The target is serine acetyltransferase from Pseudomonadota.

Target sequence: MGATFLARLITDIAHSRTGIDIHPGAQIGGSFFIDHGTGVFIGETTVIGERVRLYQAVTLGARSLPSDAQGALIKGNRRHPISETDIVIYAGATVLGRVTIGRGSSIGGNVWLTHDVPPGSAIPQAHSRTTGRNE

Starting minibinder: QHHFHFYIESKNKRNNIILLFYIIKEYNKREKDKKFKRLLELIEKIIKKDPNIFDDDDDDDDDEEIKKLIKEVKKLYKEIQQ

Predicted starting complex, target first:
Amino acid sequence: MGATFLARLITDIAHSRTGIDIHPGAQIGGSFFIDHGTGVFIGETTVIGERVRLYQAVTLGARSLPSDAQGALIKGNRRHPISETDIVIYAGATVLGRVTIGRGSSIGGNVWLTHDVPPGSAIPQAHSRTTGRNE
Amino acid sequence: QHHFHFYIESKNKRNNIILLFYIIKEYNKREKDKKFKRLLELIEKIIKKDPNIFDDDDDDDDDEEIKKLIKEVKKLYKEIQQ
């Protein structure tokens, strides 16, 4: 199967030459922008709306897979983020699990995000803490 | 500064492979390795000749020109890895 070989080749080259790892199962809407792109990971069940911009080292990944009471992994689930439309995700942000980033939101750099974000949210950039707190 | 704007709406796994190819091409547009540049040219020729090549069925068995191009890609990639 020549098409299977070609698909694997393209995926391998993309990973090795650009550092961009977009799983073929992800659903990506139109006008998708990748700015600088190195280190971007987009997992298999990710849904991305229209006009979404990602910067380098952004992860749209799964949390630890849920287990039932017997410790068995729950398979076949939708486990990656949903980004609605008109979203910007700044460099180094990590978004894990089946959470929804509401339309028009911006996710600041180096943020660790595991919960839904309401539409129009502006999540500030993460900082190294020394002592004080901002409001 | 690599800014990629893709108008491709991806509704299935196969369209993401085409997206990945154009990302590779943009990231490597200043590439000087003639073999690698030729590799990307061959791949793009295949995609343009059969835009549905990555669809879920096995529909490429009948096109002899595409088969020849894929053989050239295989040979060239093997040379690049050595």

All structures and effects here were computed, and none was confirmed by experiment.

## Design 1

N28L and Y77W altered two helical binder residues: N28 grazed target R17, and Y77 lay against target L9 and I13. Basically, the pair pushed predicted binding upward, and this design became the template, the best so far and the basis for further mutations. L28 rested against R17 and W77 kept both partners, so extra nonpolar surface at either site may have helped.

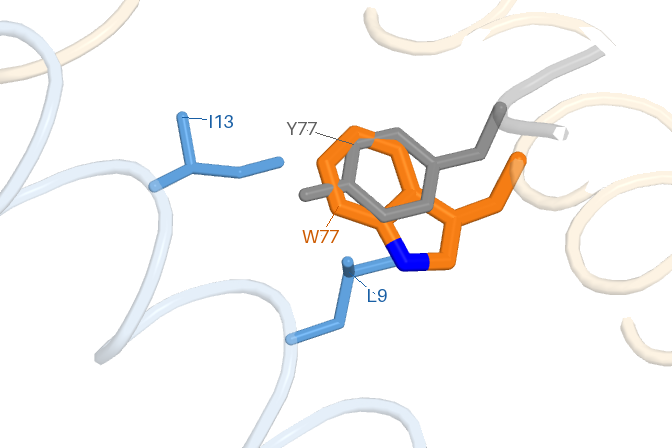
Y77W near target L9 and I13, with the old side chain gray, the new one orange and target residues blue. In every panel, a dashed line is a polar contact in that particular model; the text follows the consensus of the predictions, so the two can differ.

## Design 2

L19F and L20F enlarged two leucines in helix 1, which touched target F32 and target T11, A14 and I22, respectively. This set was predicted to underperform the template. F19 shifted to target I28, and F20 to I22, H23 and P24, suggesting that the rings fitted the leucines' sites poorly.

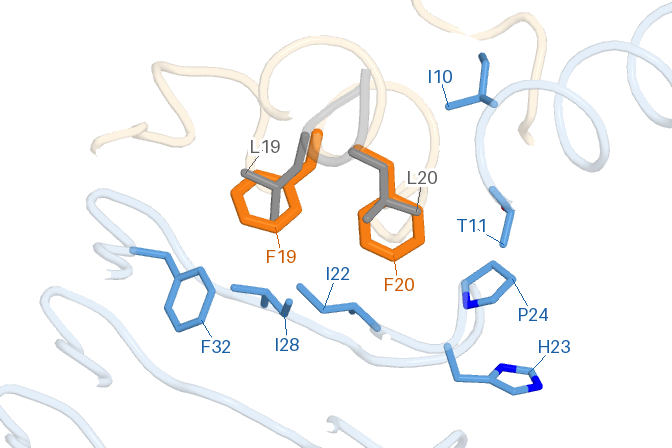
L19F and L20F near target T11, I22, P24, I28 and F32.

## Design 3

Y7F changed a strand residue touching target S31, and K74Q a helix 3 residue touching target F5. Benchmarked against the template, the variant ranked about equally for predicted binding and was not kept. F7 only skimmed the target, while Q74 still met F5, apparently without needing a charge.

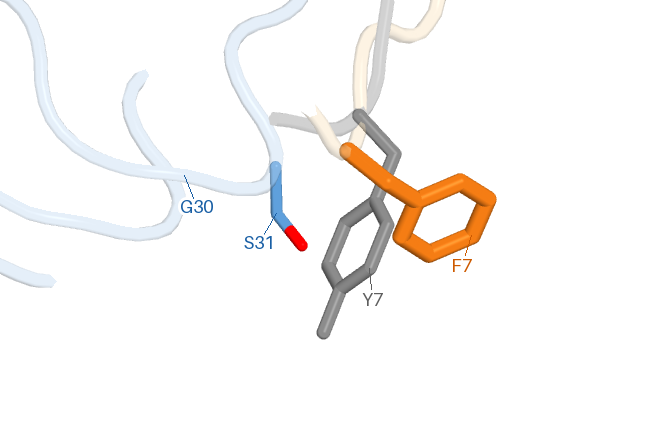
Y7F near target G30 and S31.

## Design 4

Q1D, H5K, E31D and W77Y came together. Binder Q1 had touched target H36, H5 target F33, and W77 target L9 and I13, while E31 formed a salt bridge with target R17. Predicted affinity went down. K5 and Y77 retained those partners, but neither aspartate held a steady contact. The lost contacts or the smaller ring at 77 could have been responsible.

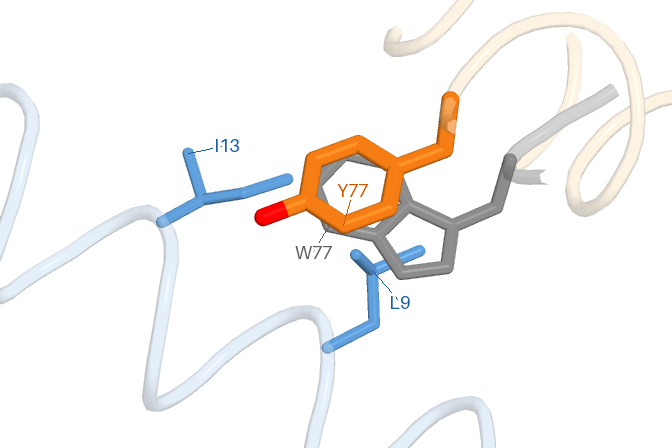
W77Y near target L9 and I13.

## Design 5

I8S and N12E changed a binder loop, where I8 brushed target I28, G30 and S31 and N12 had no stable partner. Together they pushed predicted binding upward, giving a new template. E12 only grazed target G30, but S8 nestled against target F32 and hydrogen-bonded to it, backbone to backbone. A smaller side chain may have let the main chains approach.

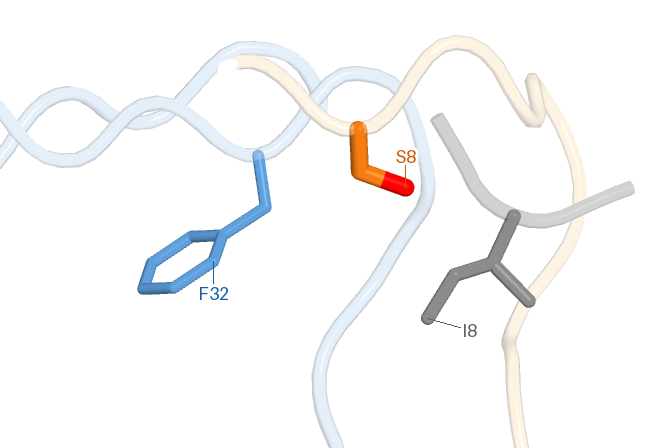
I8S near target F32, with the old binder laid onto the new pose.

## Design 6

L20M and I23M replaced helix 1 residues touching target A14 and I22, and target I34, respectively. The pair roughly matched the template in the predictions and was set aside. M20 added target T11, while M23 moved to target I20 and I22. Flexible methionine seemingly adapted to this nonpolar surface without improving the fit.

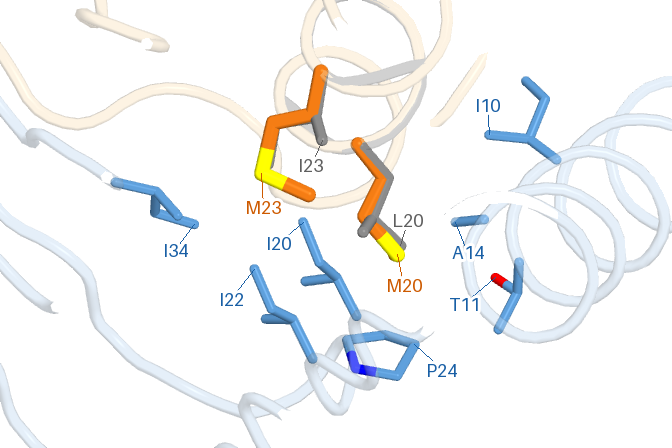
L20M and I23M near target T11, A14, I20, I22 and I34.

## Design 7

D59Y changed a loop residue with no lasting target contact, and K74L the lysine against target F5. The variant ranked about level with the template for predicted binding, so the template stayed. Y59 found no partner and L74 still met F5, which apparently accepted leucine as readily as lysine's hydrocarbon stem.

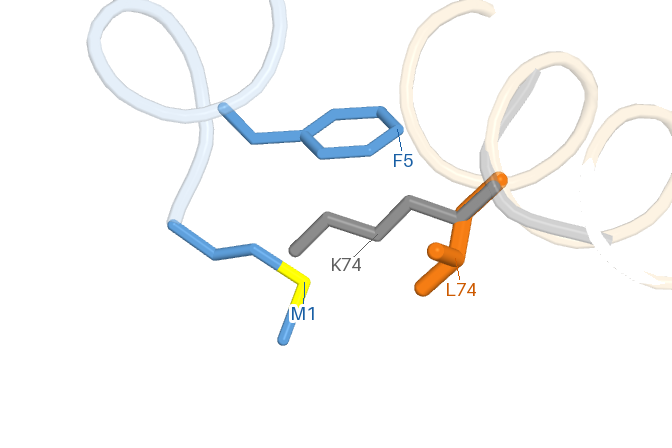
K74L near target M1 and F5.

## Design 8

H5R, K13P, I17Y and F36M were combined. Binder H5 had touched target F33 and hydrogen-bonded to target D35. K13 met target Q27, I17 met target A7, I10 and P24, and F36 met target I13 and R17.

Predicted affinity went up, and this became the template. R5 formed a salt bridge with D35, P13 lay against target G29, Y17 kept A7 and P24, and M36 merely brushed R17. Charge pairing and a stiffer loop were plausible contributors, though no mutation was tested alone.

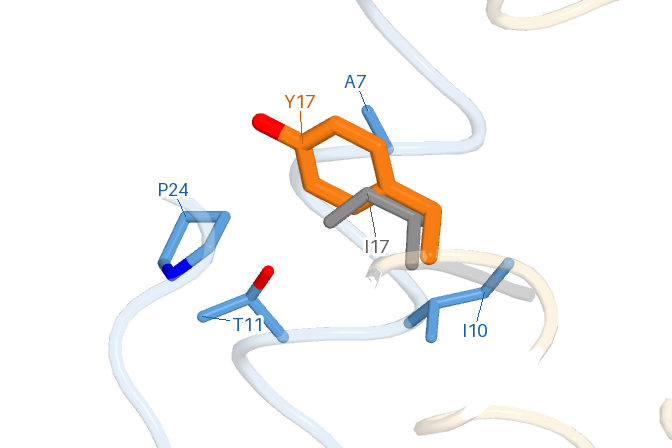
I17Y near target A7, I10, T11 and P24.

## Design 9

F6Y altered a strand residue whose backbone hydrogen-bonded to target I34, and L19A shortened the leucine against target I28 and F32. Basically, they drove predicted binding far downward. Y6 lost its bond, A19 lost steady contact, and binder S8 came away from F32. The added hydroxyl, the missing leucine bulk or both probably unsettled the strand pairing.

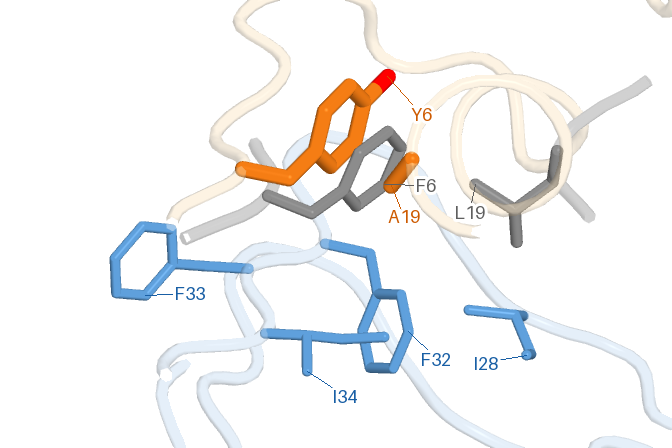
F6Y and L19A near target I28, F32, F33 and I34.

## Design 10

The mutations were S8N, E31D, D33S and D58E. Binder S8 bonded to target F32, E31 by now only grazed target R17, and the other two had no steady partners. The set was predicted to roughly match the template and was not adopted. N8 kept the backbone bond and added one to target S31, suggesting that another small polar residue served equally well.

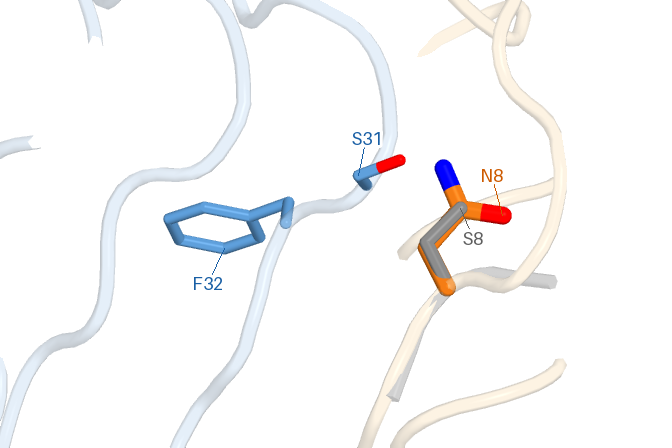
S8N near target S31 and F32.

## Design 11

F4D, R5K, S10R and I53V came together. Binder F4 lay against target I20, I34 and H36, R5 paired with target D35, S10 bonded to the backbone of target S31, and I53 skimmed target A3 and L6.

The variant ranked below the template for predicted binding. D4 retained only a backbone bond to H36, K5 touched D35 without a salt bridge, and R10 lost its bond. Placing a charge beside two isoleucines was one likely cost among several.

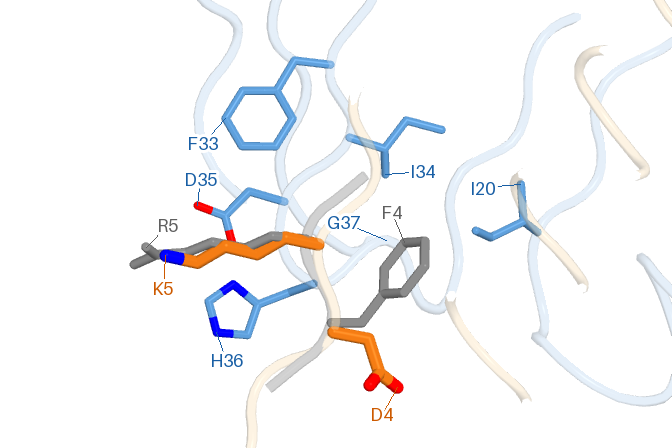
F4D and R5K near target I20, F33, I34, D35 and H36.

## Design 12

R14L replaced a loop residue that brushed target I28, and K45E a helix 2 residue with no steady target contact. Predicted affinity rose, and both mutations entered the template. L14 still only brushed I28 and E45 had no partner, so the contacts did not explain the gain.

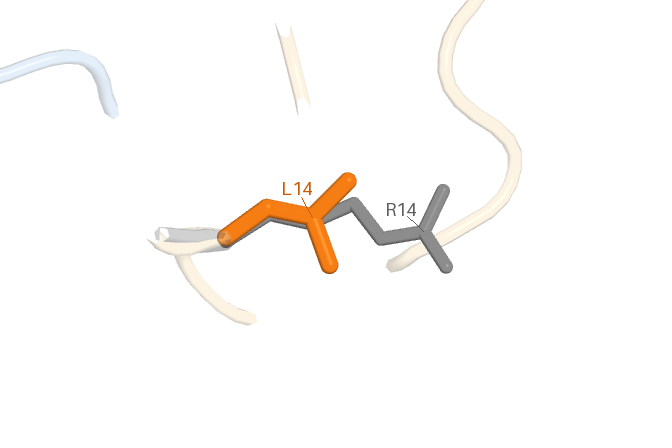
R14L, with no target residue close enough to be drawn.

## Design 13

Y27F removed the hydroxyl from a ring touching target R17 and T18, while F54E replaced a loop ring covering target L6, A7 and I10. The pair pushed predicted binding downward. F27 kept only T18, and E54 just reached target A3. A carboxylate was probably a poor cover for that hydrophobic patch.

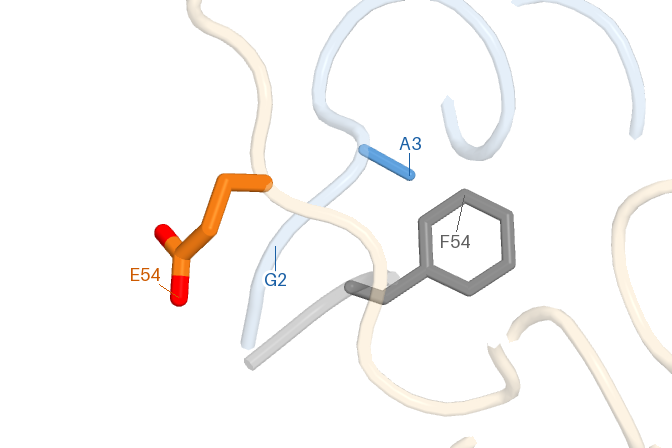
F54E near target G2 and A3, with the old binder laid onto the new pose.

## Design 14

Y27F, at the ring against target R17 and T18, was now paired with I43L, at a helix 2 residue touching target I10. This set performed about like the template in the predictions and was not kept. F27 held both partners, and L43 moved to target L9. The hydroxyl thus seemed dispensable, pointing to F54E as the main cost in design 13.

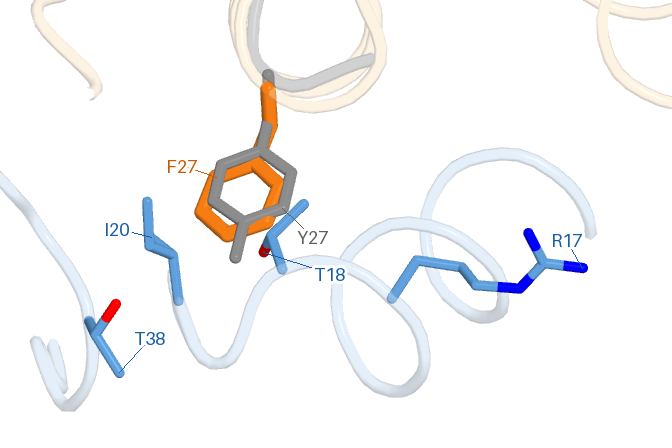
Y27F near target R17, T18, I20 and T38.

## Design 15

F4Y, L20V, Y27Q and L39M were combined. Binder F4 had touched target I20, I34, H36 and G37, and L20 target I10, A14 and I22. Y27 met target R17 and T18, and L39 grazed target I13.

Against the template, the variant ranked lower for predicted binding. Y4 kept only its backbone bond to H36, V20 lost A14 and Q27 lost R17, although M39 reached target L9. Thinner packing at several sites probably outweighed that addition.

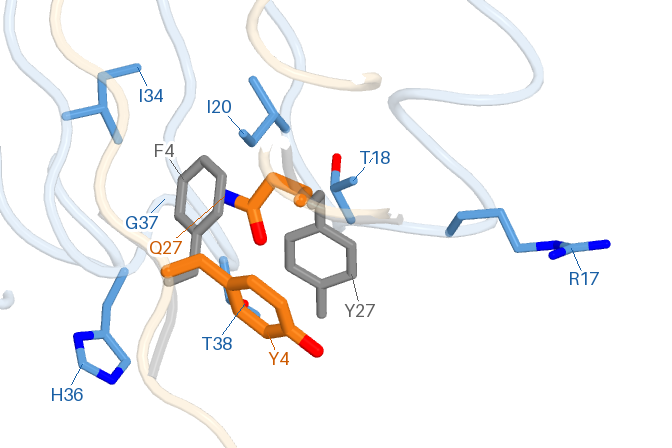
F4Y and Y27Q near target R17, T18, I20, I34 and H36.

## Design 16

The mutations were F6I, P13I, N16F and K74D. Binder F6 bonded to the backbone of target I34, and N16 to the backbones of target P24 and A26. P13 touched target G29, and K74 target F5.

Predicted affinity fell sharply. I6 lost steady contact, I13 only brushed target I28, and F16 met target I22 and P24 without hydrogen bonds, while D74 stayed against F5. Binder F4 and R5 also lost their links to target H36 and D35 by backbone bond and salt bridge, respectively, suggesting another disturbed strand.

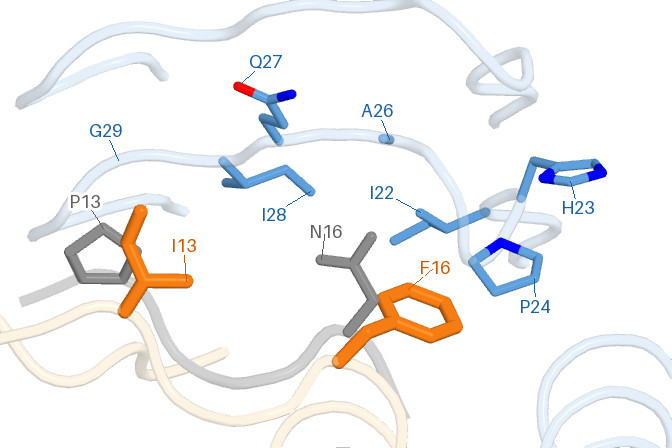
N16F and P13I near target I22, P24, A26, I28 and G29.

## What the predictions favor

The best overall was design 12, with predicted binding far above the start. It carried H5R, I8S, N12E, K13P, R14L, I17Y, N28L, F36M, K45E and Y77W.

Final sequence: QHHFRFYSESKEPLNNYILLFYIIKEYLKREKDKKMKRLLELIEEIIKKDPNIFDDDDDDDDDEEIKKLIKEVKKLWKEIQQ

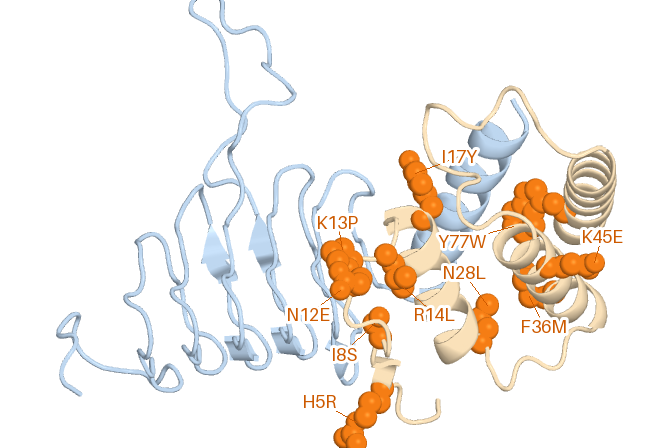
The whole final complex, with the target pale blue, the binder pale orange and side chains that differ from the start as orange spheres.

The predictions favored backbone pairing from binder positions 4, 6, 8 and 10 along target S31 to H36. This went with phenylalanine at 4 and 6, a small polar residue at 8, and arginine at 5 facing target D35. Nearby, binder N16 supplied hydrogen bonds to the target's loop backbone.

Around the target's helix, they favored nonpolar cover: leucine or methionine at binder 20, an aromatic ring at 27, leucine at 28, phenylalanine at 54 and tryptophan at 77. Leucine at 19 covered target I28 and F32, while binder position 74 tolerated lysine, glutamine or leucine.

The changes to avoid, inferred mostly from combined mutations, were acidic residues at binder 4 or 54, tyrosine at 4, rings or shorter side chains at 19 and 20, and replacing F6, which featured in both of the largest predicted losses.